The target is a macro domain-containing protein. Its binding site combines one face of a helix with neighbouring loops, presenting a tryptophan and other nonpolar side chains among charged ones.

Target sequence: MEVRVGKARIKVVLGDITEQDTEAITNAANDHLWMGTGVAGAIKSKGGETIELEAMKQGPIPIGSAVVTSAGKLPQRYVVHAAVMGQRLEATEDSIRDATRSTILLCEEKRISSVSLPAFGTGVGRFPAARCAEIMVDACIDTLLNTKNISEVRLVLFDKPTYDKFVSTLESRFKRR

Starting minibinder, 75 residues: PKKKLNRDQAIDAITELTPLVIRESDDTERIDELIENVQAFLDEELAKGPDDKLADYQDFLDFLTRVYQAQLAAQ

Here is the predicted structure of the unmutated complex.
């Protein structure tokens, strides 16, 4: 599923974020930027521990902010590490919103033309997927209205139930006038 | 273990441990104490059943321990 927002598109896909062909992929990070399991684990496993070491040297960062590292052995050019939680591994509506915005704006600033994001906070944080979809979709729309350089934000969901919630949320925003 | 931690204390301990290891602190007594206490907490709690957050803390503690042991071997 795909929609246009400003000069960019939002695309929702069911799949593995590490297999995406966007220029960057996003890690749902904690604020000290160490990488555990879930999305972070997949990125570290396929890309190598150098990604984690590069990220941790830039940390800690404020919750809701983001930094960029190389992608190690992954085929993408960059990993964006978005701090969606603190050391208690708990995400909030504000942290998800701010991390989504920060990821897109960081890509815009660095002239990264496409970025894939996972569902923030739904892994170890157990943040409800339906509410996550609302927050992230709205933040993507709001942020992309004013960007000039980024051409694609891809929301990549590993499981079908979460994918369906992101699709239905995006449909609801573009079926209303 | 020298100190039995609750969950909040274990999270605080691993948070303190992180910069000590990454910045190669020479306070090896404190590093050893933090590793021991956090590991004891994780062993006890994970014996009660799987927990995604505890698994992440265990994975991170294992990583910090490997980094620390490599630092000691290089000394």
């Amino acid at each position: 599923m795909e929609v246009r927002v400003g000069k960019a598109r939002i695309k929702v896909v069911l799949g593995d974020i590490t297999e995406q062909d966007t220029e960057a992929i996003t890690n749902a990070a904690n604020d000290h930027l160490w990488m555990g399991t879930g999305v972070a684990g997949a990125i570290k496993s396929k890309g190598g521990e150098t990604i984690e070491l590069e990220a941790m040297k830039q940390g800690p960062i404020p919750i809701g902010s983001a930094v960029v590292t190389s992608a190690g052995k992954l085929p993408q050019r960059y990993v964006v590490h978005a701090a969606v939680m603190g050391q208690r591994l708990e995400a909030t509506e504000d942290s998800i919103r701010d991390a989504t915005r920060s990821t897109i704006l960081l890509c815009e600033e660095k002239r990264i033309s496409s970025v894939s994001l996972p569902a923030f906070g739904t892994g170890v944080g157990r943040f409800p997927a339906a509410r996550c979809a609302e927050i992230m979709v709205d933040a993507c729309i709001d942020t992309l209205l004013n960007t000039k350089n980024i051409s694609e934000v891809r929301l990549v969901l590993f499981d079908k139930p979460t994918y369906d919630k992101f699709v239905s949320t995006l449909e609801s925003r573009f079926k209303r006038r | 273990p020298k100190k039995k931690l609750n969950r909040d204390q274990a999270i605080d301990a691993i948070t303190e441990l992180t910069p000590l290891v990454i910045r190669e602190s020479d306070d090896t007594e404190r590093i050893d104490e933090l590793i021991e206490n956090v590991q004891a907490f994780l062993d006890e709690e994970l014996a009660k059943g799987p927990d995604d957050k505890l698994a992440d803390y265990q994975d991170f503690l294992d990583f910090l321990t490997r980094v620390y042991q490599a630092q000691l071997a290089a000394q």

All structures are computed, as is each judgement of whether a mutation strengthens, weakens or preserves binding; nothing is measured. Each candidate is made from the template, meaning the best design so far. Initially, binder helix 1 meets target M56, Q87 and R88, while helix 3 spans the target's helix and the loops bearing its W34, L89 and V124.

The first candidate, Y57M, replaces a helix 3 tyrosine that lies against target W34 and L89 and hydrogen-bonds to the backbone of target Q87. Predicted binding deteriorates sharply. The binder cannot be placed reliably, so the new contacts are unknown, but methionine offers neither the ring nor the hydroxyl.

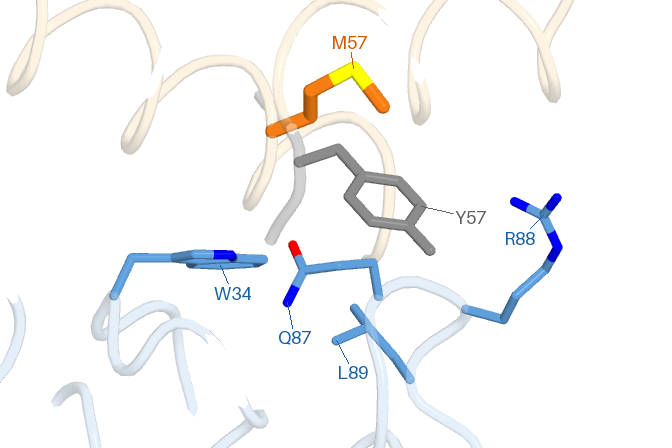
Y57M, with the old side chain gray, the new one orange, and target W34, Q87, R88 and L89 blue. These views use one predicted model apiece and draw its polar contacts as dashes; only those that persist from model to model count as bonds in the text.

K53L+F63Y alters two helix 3 residues: K53 touches target L89 and V124 and forms a salt bridge with E90, while F63 rests on target E49, E52 and L53. Modelled binding worsens. Leucine keeps only target L89, and tyrosine meets target E49 and M56. The lost charge pair may matter, though the two mutations cannot be separated.

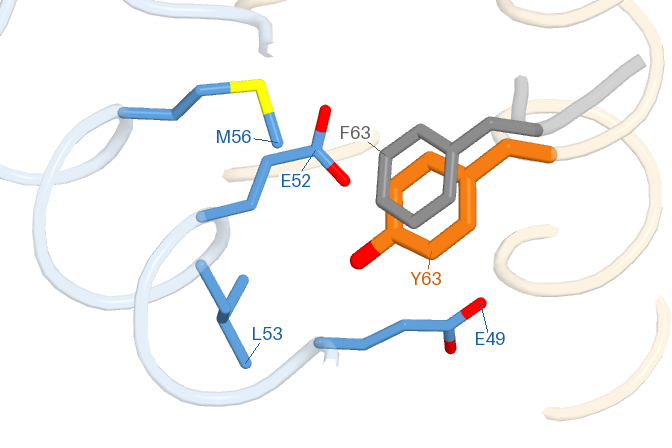
F63Y beside target E49, E52, L53 and M56.

Y57Q returns to the tyrosine that contacts target W34, Q87 and L89. The prediction is a large regression from the template. Glutamine retains the backbone hydrogen bond and touches target W34, but loses L89. The hydrogen bond alone seems insufficient without the ring's broad surface.

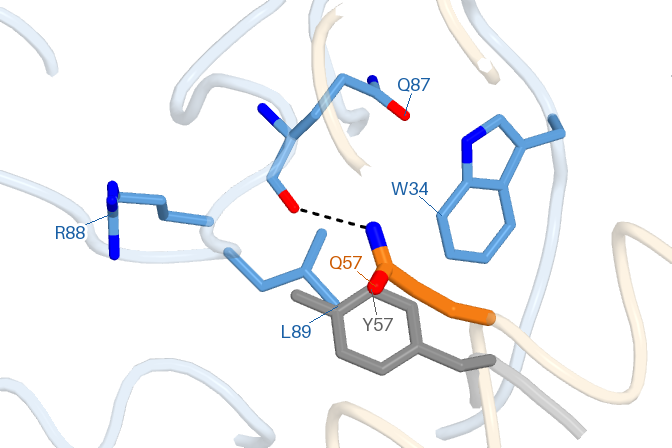
Y57Q with target W34, Q87, R88 and L89.

D8E+Y57L changes that tyrosine along with the helix 1 aspartate paired with target R88. If these mutations are made, binding is expected to be far poorer. No dependable arrangement of the complex emerges. Since glutamate preserves the charge, the tyrosine's loss is the likelier cause, although D8E is not tested alone.

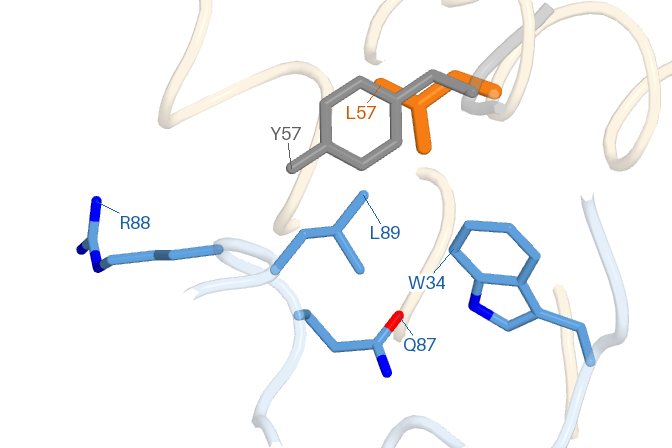
Y57L near target W34, Q87, R88 and L89.

I11E puts an acid on helix 1, where isoleucine leans on target Q87 and R88. Computed binding deteriorates greatly. The binder's position becomes uncertain, leaving no contacts to interpret. The nearby arginine apparently cannot compensate for replacing a nonpolar contact with a carboxylate.

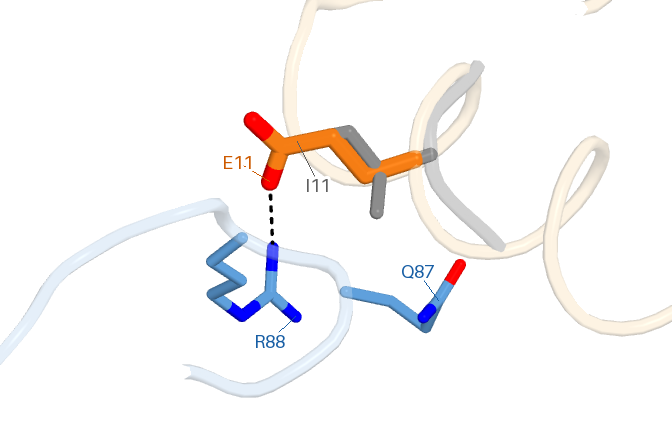
I11E beside target Q87 and R88.

I11R+D59N replaces the same isoleucine and a helix 3 aspartate that pairs with target K44. Predicted binding worsens. The new arginine still touches target Q87 and R88 but brings positive charges together, while asparagine only grazes target G36, T37 and K44. Repulsion and the missing salt bridge could both contribute.

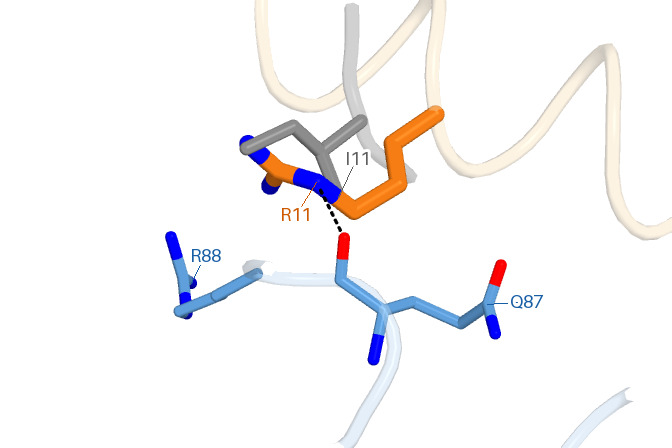
I11R beside target Q87 and R88.

F60N exchanges a helix 3 phenylalanine, seated against target W34 and M56, for a small amide. This is a predicted improvement and becomes the template. Asparagine keeps the target W34 contact and gives up M56. Binder K53 gains a hydrogen bond to the backbone of target R88, while binder D59 loses its salt bridge. A smaller residue may let the helix settle more favorably.

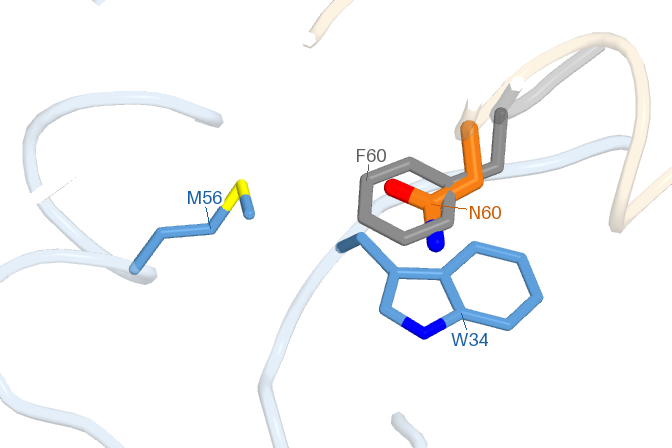
F60N with target W34 and M56.

L64H+R66W changes a helix 3 leucine that brushes target M56 and an arginine paired with target E49. Binding is expected to be much poorer. Histidine settles against target M56, but tryptophan finds no stable partner, and binder K53 loses its new hydrogen bond. Removing the salt bridge is a plausible cause, though histidine may also be unsuitable.

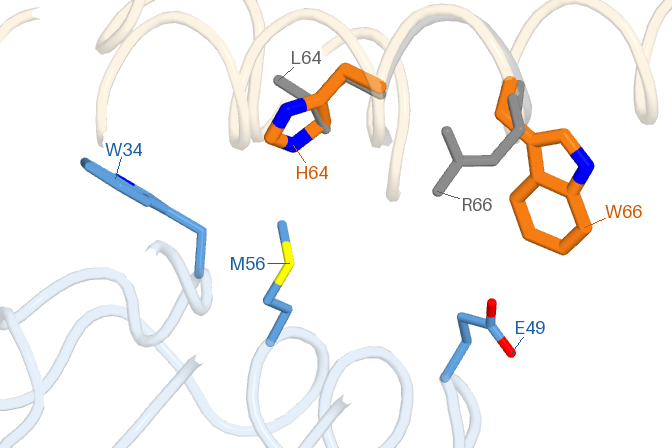
L64H+R66W with target W34, E49 and M56.

I22Q replaces a helix 1 isoleucine lying against target M56 and K57. Modelled binding deteriorates. Glutamine touches target M56 and hydrogen-bonds to its backbone, but leaves K57, and binder K53 again loses its backbone bond. The added polar interaction seems a poor trade for nonpolar packing.

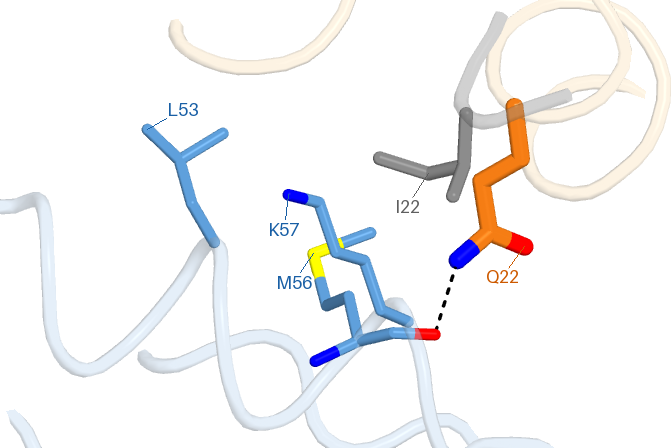
I22Q near target L53, M56 and K57.

I22R+K53N changes that isoleucine and the lysine engaging target R88, L89, E90 and V124. Predicted binding worsens severely. Both replacements merely skim the surface, and the salt bridge to target E90 disappears. Loosening two separate parts of the interface probably explains the size of the loss.

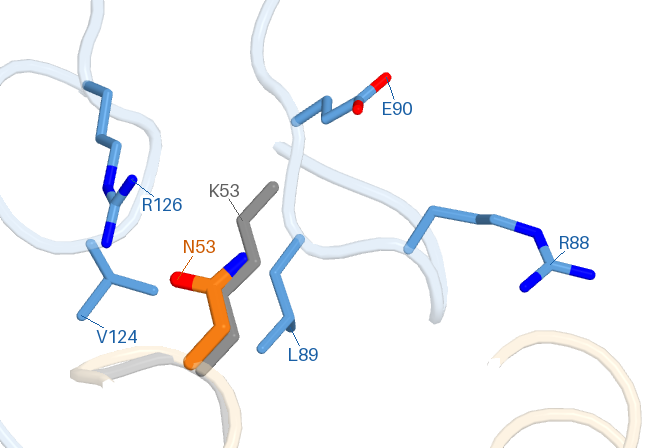
K53N among target R88, L89, E90, V124 and R126.

P19I+D26K alters a helix 1 proline and a loop aspartate, neither in steady contact with the target. The computed result is an improvement, and both mutations join F60N in the template. Isoleucine only brushes target H32 and lysine has no lasting partner, but binder T15 now rests against target H32. Direct contacts explain little here; removing proline may regularize the helix, or the charge reversal may help.

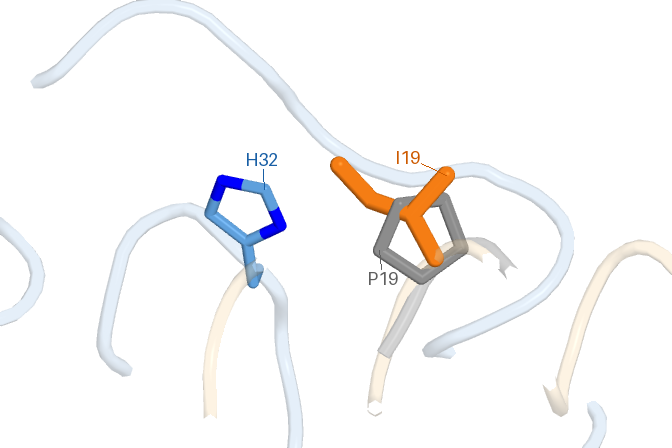
P19I near target H32.

F63H+L64W replaces the phenylalanine now covering target E49, E52, L53 and M56, together with the leucine at the edge of that methionine. Binding is expected to be far poorer. Histidine makes only a hydrogen bond to target E52, while tryptophan contacts target M56. Lost packing across the target helix is a likely cost, although the added bulk could also interfere.

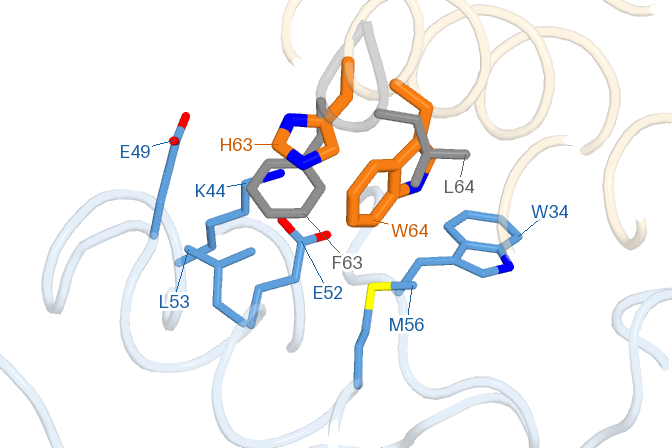
F63H+L64W with target W34, K44, E49, E52, L53 and M56.

Y57V shortens the side chain that reaches target W34, L89 and the Q87 backbone. Predicted binding deteriorates steeply. Valine scarcely reaches the tryptophan and loses the other contacts, reinforcing the inference that this position needs tyrosine's length and ring.

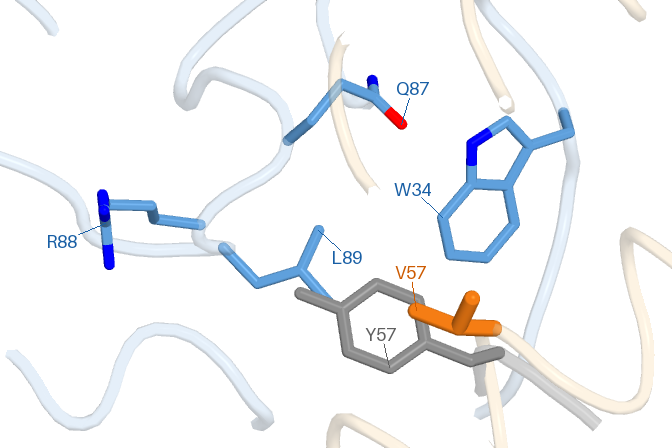
Y57V with target W34, Q87, R88 and L89.

N60F restores the original phenylalanine where asparagine touches target W34. Modelled binding worsens greatly. The ring regains target M56 and binder D59 pairs again with target K44, but binder T15 loses target Q87 and binder F63 loses target M56. The reversal supports the idea that bulk here compromises the fit elsewhere.

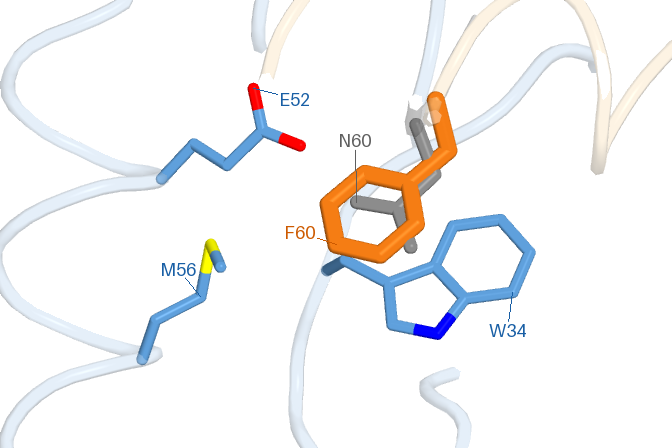
N60F beside target W34, E52 and M56.

T15H+D56W changes a helix 1 threonine touching target H32 and Q87, and a helix 3 aspartate that contacts target W34 and G36 and hydrogen-bonds to both the side chain and backbone of target T37. The prediction is a major regression. Histidine touches and hydrogen-bonds to target H32, and tryptophan meets target W34 and L89, but the bonds to target T37 vanish. Losing that polar anchor probably hurts, though neither mutation is isolated.

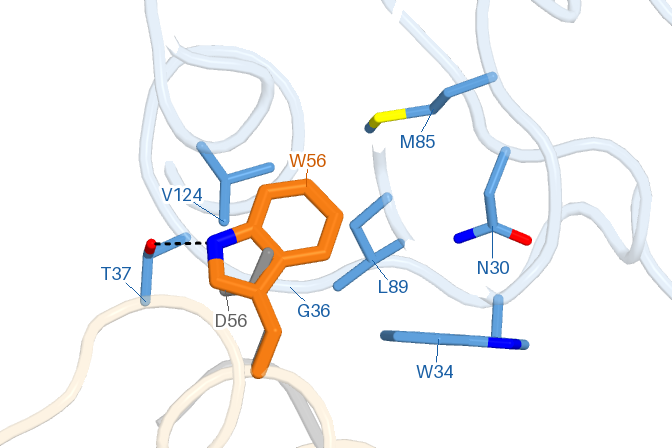
D56W among target N30, W34, G36, T37, M85, L89 and V124.

The best design carries P19I+D26K+F60N. It is predicted to bind far better than the starting design, with a confidently modelled interface.

Final sequence: PKKKLNRDQAIDAITELTILVIRESKDTERIDELIENVQAFLDEELAKGPDDKLADYQDNLDFLTRVYQAQLAAQ

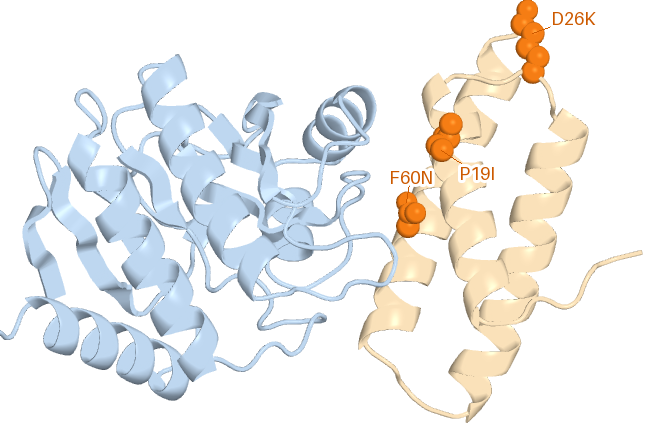
The final complex, with the target pale blue, the binder pale orange and the mutated side chains as orange spheres.

The predictions favor a binder whose helix 3 presents tyrosine at 57 to target W34, L89 and the Q87 backbone, with compact asparagine rather than phenylalanine at 60. On helix 1, they favor nonpolar isoleucines at 11, beside target Q87, and at 22, against target M56 and K57.

Paired mutations give less direct support for binder K53 opposite target E90, binder D56 bonded to target T37, binder F63 across the target helix, and binder R66 opposite target E49. Binder I19 and K26 are favored together, with their separate contributions unknown. The changes to avoid, by these predictions, are charge at binder position 11, nonaromatic replacements at 57, a bulky ring at 60, and giving up established packing or salt bridges for an isolated new contact.